Nanobody mutations at a helical site on a DUF559 protein

A phenylalanine lay exposed on a helix of the target, a DUF559 domain-containing protein from Cytophagales, with methionine and tyrosine beside it and charged residues around them. A nanobody directed at this surface was altered one mutation at a time, and each mutant was compared with the parent sequence, the best design up to that point. All structures and binding effects described here were computed, and none was measured.

Target sequence: MPHQEYAKRMELQSTEESMRLYFALKERGVPAKLEQFDGYKHIDISVPEAKVNIEVDGIHHNRDAKQALSDLKRTYYSFLRGYLTIRIPNSLVRNDKLLDETADYLVDMLNVNRSNNFSKRRN

Starting nanobody: QVQLVESGGGLVQAGGSLRLSCAASGSIGRIYLMGWYRQAPGKQRELVATIDDDGNTYYADSVKGRFTISRDNAKNTVYLQMNSLKPEDTAVYYCRHWIWRGGRYESYWGQGTQVTVSS

Backbone model:
Amino acid sequence: MPHQEYAKRMELQSTEESMRLYFALKERGVPAKLEQFDGYKHIDISVPEAKVNIEVDGIHHNRDAKQALSDLKRTYYSFLRGYLTIRIPNSLVRNDKLLDETADYLVDMLNVNRSNNFSKRRN
Amino acid sequence: QVQLVESGGGLVQAGGSLRLSCAASGSIGRIYLMGWYRQAPGKQRELVATIDDDGNTYYADSVKGRFTISRDNAKNTVYLQMNSLKPEDTAVYYCRHWIWRGGRYESYWGQGTQVTVSS
Repeated sequence: MPHQEYAKRMELQSTEESMRLYFALKERGVPAKLEQFDGYKHIDISVPEAKVNIEVDGIHHNRDAKQALSDLKRTYYSFLRGYLTIRIPNSLVRNDKLLDETADYLVDMLNVNRSNNFSKRRN
Repeated sequence: QVQLVESGGGLVQAGGSLRLSCAASGSIGRIYLMGWYRQAPGKQRELVATIDDDGNTYYADSVKGRFTISRDNAKNTVYLQMNSLKPEDTAVYYCRHWIWRGGRYESYWGQGTQVTVSS
């Protein structure tokens, strides 16, 4: 596969992975929003009512020290604003059963950060 | 099956406006998210804007303040109002609907509509 097409597929796959988690949370009644922080190509999920950001990471993103520092700075500034940042490896999102379990744990974590319960019964 | 039909593309001068529409037809379930992507020649396809069933919107930084997404649920139609257009907005624009059907999410794409912004 040409380098350019591989890079395009990896970015498209990353976007789709964030979408899968977003839908899993929406199905559970979480007031999740899609966000683009720092004006770059990464799509994140925020739950402002719980002051939580959720980021889905690809397996190759942490090989660049400059990007890793940029990720830490983003987390740091969100923390100063009262947000907890949760990073989810994309391997937990690609499998439907693992996605369901991941979303269930995230709902539990989100409920700890709020007085209101976001979860709905799954059928 | 679901079909997405796009309209509203064309040629416009920089600073001008266009309004894209995309209507879904067929055996439509519940539509949770509607959105627009674009792809310029030689570039990656990028997400431009989405609007969910709660009315929450997402915009790529490159279009914030200039583009507005909206939906008409009665018509299963998503719109993209594009103002203050720049030559950099030149691309094929694709709509996408995410639909809950048969116990799972499915998504469907339109065939694309060309937007060309001349200087």

Residues were numbered sequentially along each chain, without an antibody scheme. In the starting model, the target phenylalanine, F23, was contacted by binder L33 from CDR1 and by W98 and Y105 from CDR3. In CDR2, binder D52, D53 and D54 formed salt bridges with target K26, while Y58 lay against target L34, E35, Q36 and I43. Binder R96 paired with target E16.

1. Y105->F gave a poorer predicted binder. In the parent sequence, this CDR3 tyrosine rested against target F23 and hydrogen-bonded to its backbone. Phenylalanine kept the ring but lacked the hydroxyl, suggesting that the hydrogen bond mattered, although the mutant could not be placed reliably on the target.

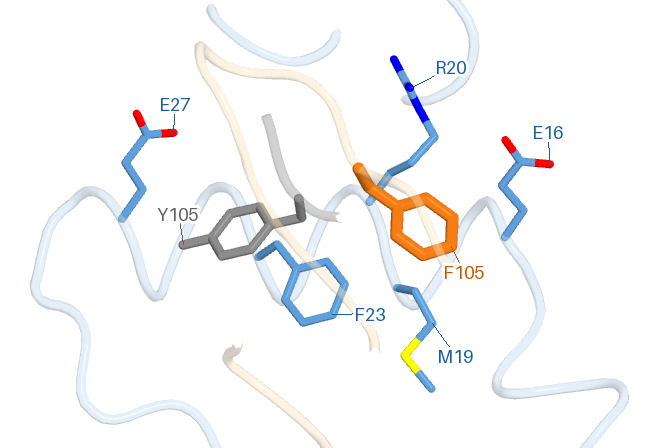
Y105->F is shown with the old side chain in gray, the new one in orange, and target E16, M19, R20, F23 and E27 in blue. Dashes in these pictures mark polar contacts in a single prediction; the description keeps to bonds found in a majority of the models.

2. The L33->A mutant was also a poorer predicted binder. The CDR1 leucine had packed against target M19, Y22 and F23, a hydrophobic patch that a methyl group would probably cover less well. No dependable model of the complex emerged to check this.

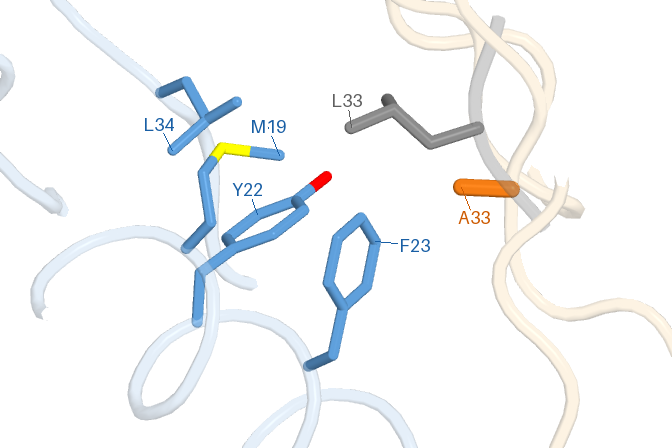
L33->A is shown with target M19, Y22, F23 and L34.

3. With Y105->K, the nanobody became a poorer predicted binder. A flexible, charged chain replaced the ring that had lain on target F23. The binding mode was uncertain, but lysine's ability to donate hydrogen bonds apparently did not make up for the loss of tyrosine.

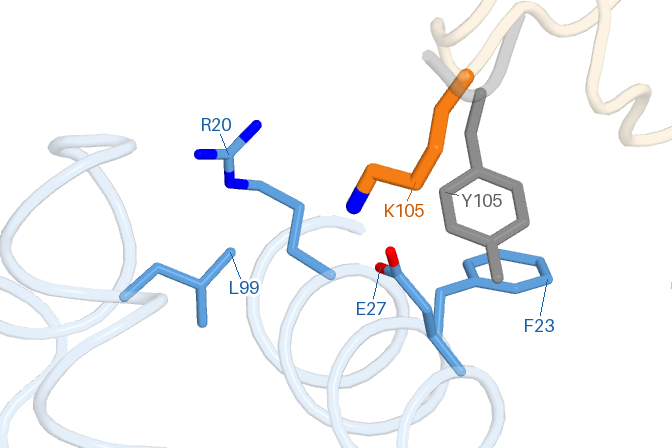
Y105->K is overlaid on the parent pose, near target R20, F23, E27 and L99.

4. D54->E left predicted binding about the same and was not retained. The CDR2 aspartate had formed a salt bridge with target K26, whereas the longer glutamate found no lasting partner. The nanobody shifted, gaining a hydrogen bond from its Y37 to target E16 and packing from its E46 to target L12, while binder L33 lost contact with target M19 and Y22. Such gains and losses may have cancelled.

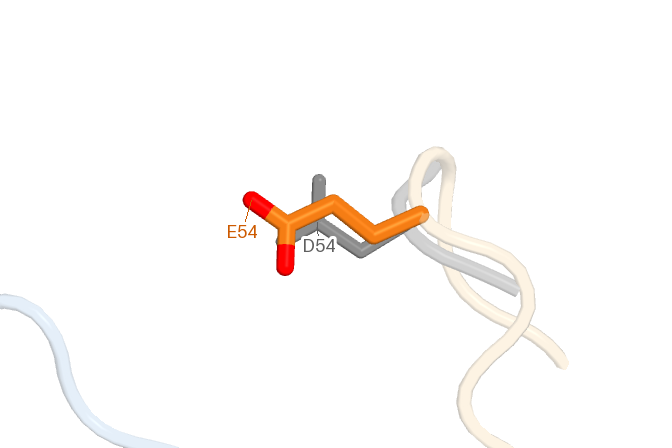
D54->E is shown with the parent overlaid on the new pose and no target residue near enough to draw.

5. L33->F produced a poorer predicted binder. Phenylalanine preserved the hydrophobic character of the leucine that had met target M19, Y22 and F23, yet the mutant's position could not be established. Taken with the alanine result, this suggested that size and shape mattered here.

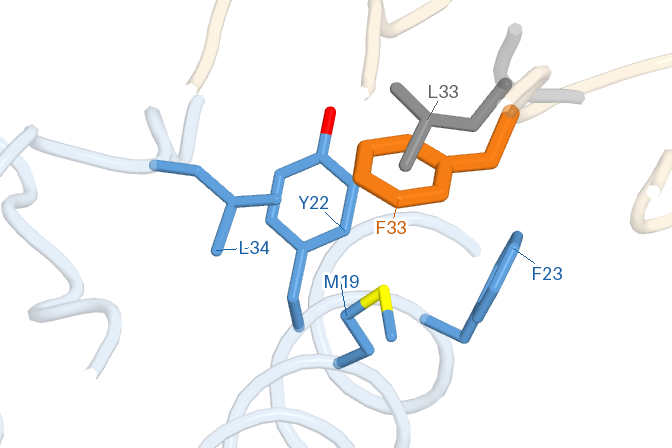
L33->F is shown beside target M19, Y22, F23 and L34.

6. The mutation Y105->G made the nanobody a poorer predicted binder. Glycine left no side chain to meet target F23 or its backbone, and it may also have loosened CDR3. The modelled complex was too uncertain to separate these effects.

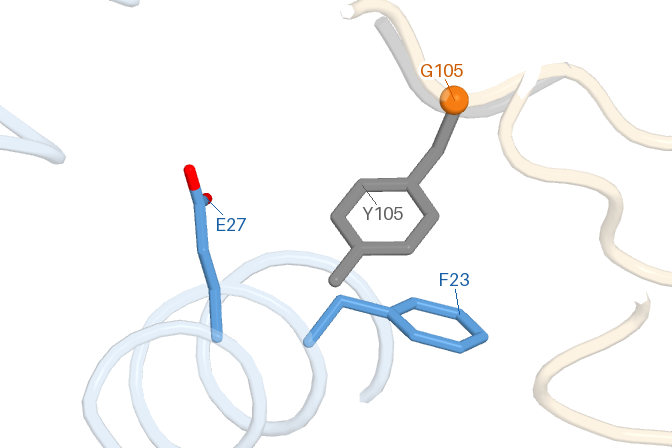
Y105->G is superimposed on the parent pose, with target F23 and E27.

7. W98->I yielded a poorer predicted binder. The broad ring of this CDR3 tryptophan had spanned target M19 and F23. A smaller, branched isoleucine probably could not cover the same surface, though no trustworthy arrangement was obtained for the mutant.

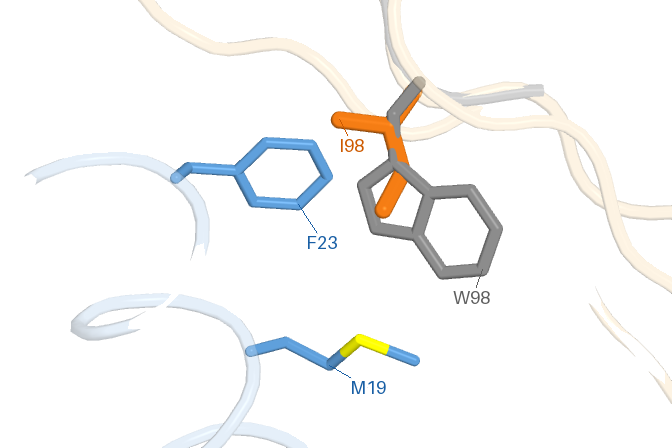
W98->I is overlaid on the parent pose, beside target M19 and F23.

8. The Y105->H mutant was a poorer predicted binder than the parent sequence, which was still the starting design. Its placement on the target was unresolved. Histidine is aromatic and can form hydrogen bonds, but it is shorter than tyrosine. All the replacements tried here were consistent with a need for both a ring against target F23 and a hydroxyl reaching its backbone.

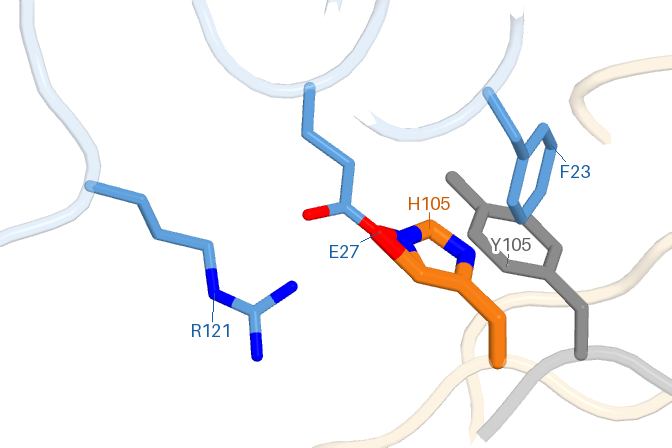
Y105->H is shown with target F23, E27 and R121.

9. Y32->D gave a far better predicted binder, which became the parent sequence. The CDR1 tyrosine had only grazed target F23. Aspartate packed against that residue, hydrogen-bonded to target Y22 and formed a salt bridge with target K26, so a short carboxylate appeared well suited to the polar edge of the patch. The nanobody also moved: its Y37 gained a hydrogen bond to target E16, and its Y105 gained packing on target K26 and a backbone hydrogen bond to E27. Meanwhile, target Y22 lost its packing with binder L33 and its hydrogen bond to binder D52, and binder D54 released target K26. The gain may therefore have reflected the whole rearrangement.

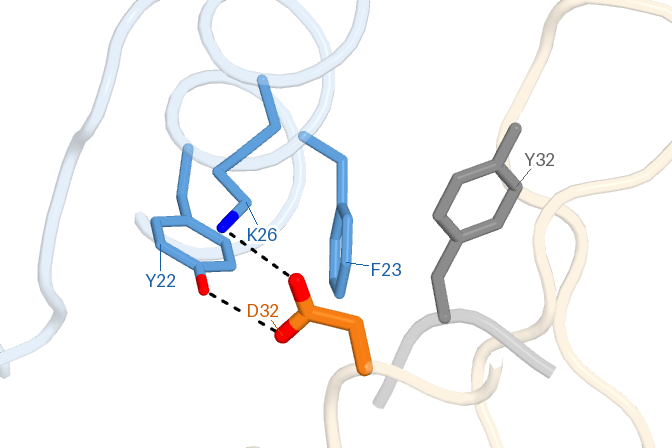
Y32->D is shown with target Y22, F23 and K26.

10. After Y58->G, predicted binding was little changed, and the parent sequence was kept. The CDR2 tyrosine had lain against target Q36 and I43, while glycine only brushed target E35 and F37. In a shifted pose, binder N56 met target K33, and binder D32 lost its contacts with target Y22 and F23. The contacts did not explain why these losses cost so little.

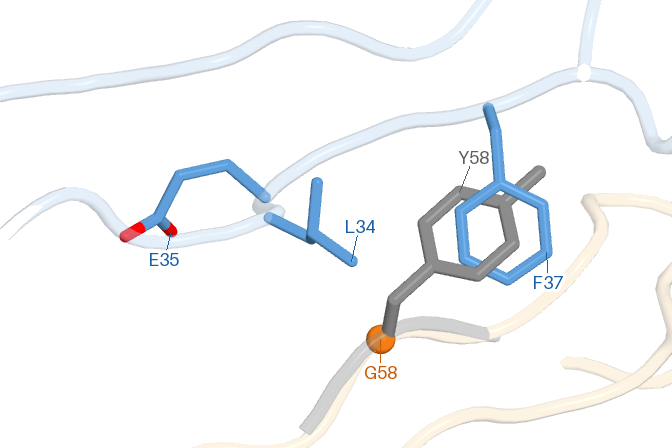
Y58->G is shown near target L34, E35 and F37, with the parent overlaid on the new pose.

11. W100->K resulted in a comparable predicted binder and was not carried forward. This CDR3 tryptophan had leaned on target E27 and N123. Lysine made only glancing contact with target K26 and E27, forming no salt bridge with the glutamate. The large ring thus seemed dispensable.

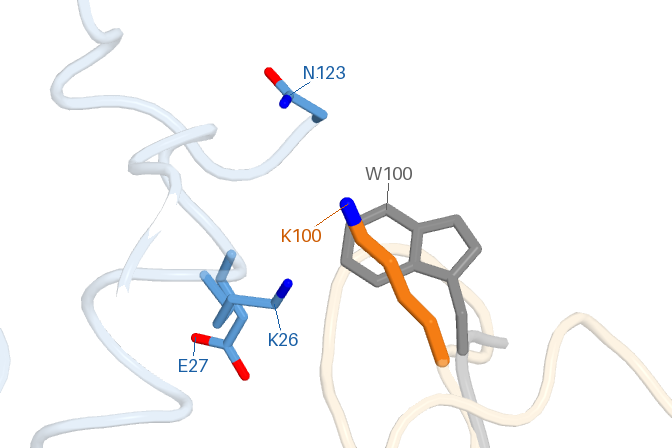
W100->K is shown beside target K26, E27 and N123.

12. The Y59->F mutant was neither a better nor a poorer predicted binder, so tyrosine stayed. A marginal contact between this CDR2 position and target Q36 became a backbone hydrogen bond. Neither that bond nor the missing hydroxyl appeared to count for much.

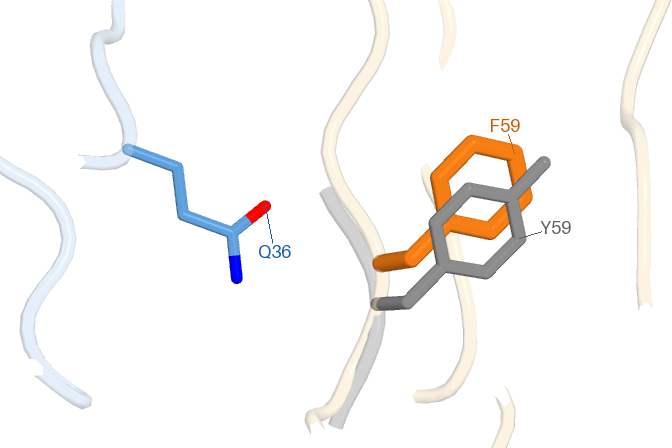
Y59->F is shown with target Q36.

13. L33->F, now made in the parent sequence carrying D32, again gave a poorer predicted binder. Leucine had contacted target M19, F23 and L34, and phenylalanine exchanged M19 for target Y22. The neighbouring binder D32 lost both its hydrogen bond to target Y22 and its packing on F23, suggesting that the bulkier ring disturbed the local fit.

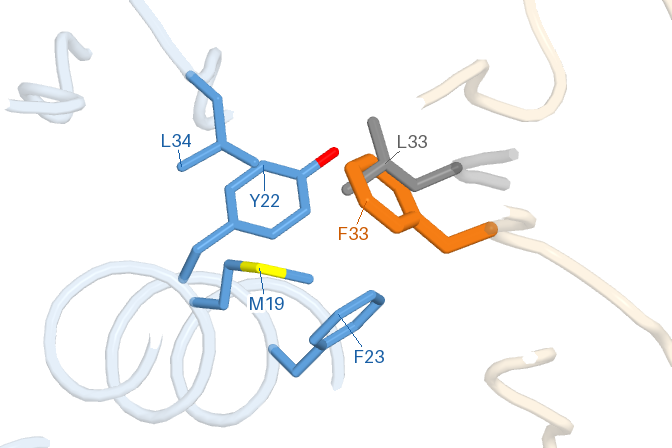
L33->F is shown among target M19, Y22, F23 and L34.

14. D32->L made a far poorer predicted binder, for which no credible complex was found. Leucine branches much as aspartate does, but its side chain could supply neither the hydrogen bond to target Y22 nor the salt bridge to target K26. Since tyrosine had also fared much worse than aspartate, the position seemed to favor a compact, negatively charged group.

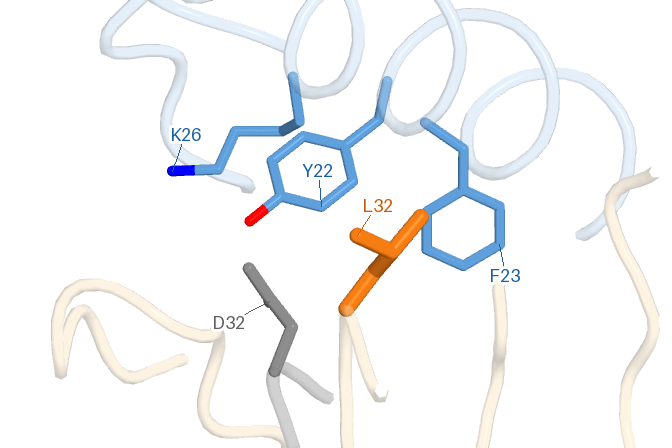
D32->L is shown beside target Y22, F23 and K26.

15. W100->L led to a better predicted binder and was adopted. The tryptophan's packing against target E27 and N123 disappeared, and leucine made no persistent contact in its place, so the contacts did not account for the gain. Leucine may have helped CDR3 settle, but removing the ring was unlikely to be the whole reason, since lysine had brought no benefit.

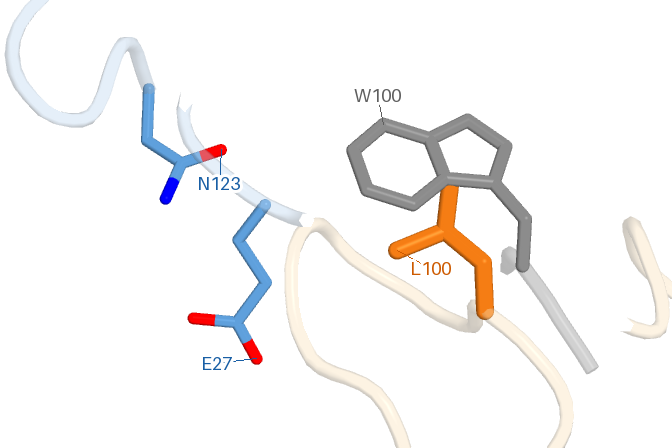
W100->L is shown with target E27 and N123.

The best design overall carried Y32->D and W100->L. It was a far better predicted binder than the starting nanobody, and its interface was modelled with confidence.

Final nanobody: QVQLVESGGGLVQAGGSLRLSCAASGSIGRIDLMGWYRQAPGKQRELVATIDDDGNTYYADSVKGRFTISRDNAKNTVYLQMNSLKPEDTAVYYCRHWILRGGRYESYWGQGTQVTVSS

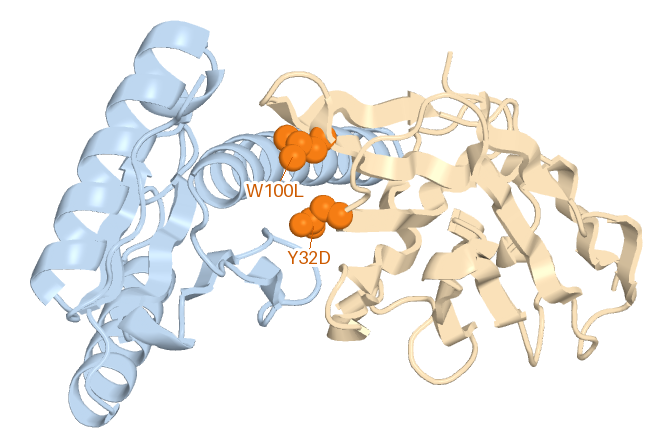
The final complex is shown with the target in pale blue, the binder in pale orange, and the side chains from Y32->D and W100->L as orange spheres.

The predictions favored a binder that surrounded target F23 with well-fitted hydrophobic side chains: leucine at binder position 33, tryptophan at 98, which also covered target M19, and tyrosine at 105, which also reached target K26 and E27. Beside this core, they strongly favored aspartate at binder position 32, facing target Y22 and K26. Salt bridges ringed the final model, joining binder R96 to target E16, binder R104 to target E27 and D100, binder K43 to target E5, and binder D54 to target K33, though their separate contributions were not established.

Binder positions 54, 58 and 59 tolerated the mutations tried, and position 100 did best with leucine despite its lack of a steady contact. The predictions argued against shrinking or enlarging binder L33, trading W98 for a smaller aliphatic residue, replacing Y105 even with another aromatic, or placing an uncharged, bulkier side chain at position 32.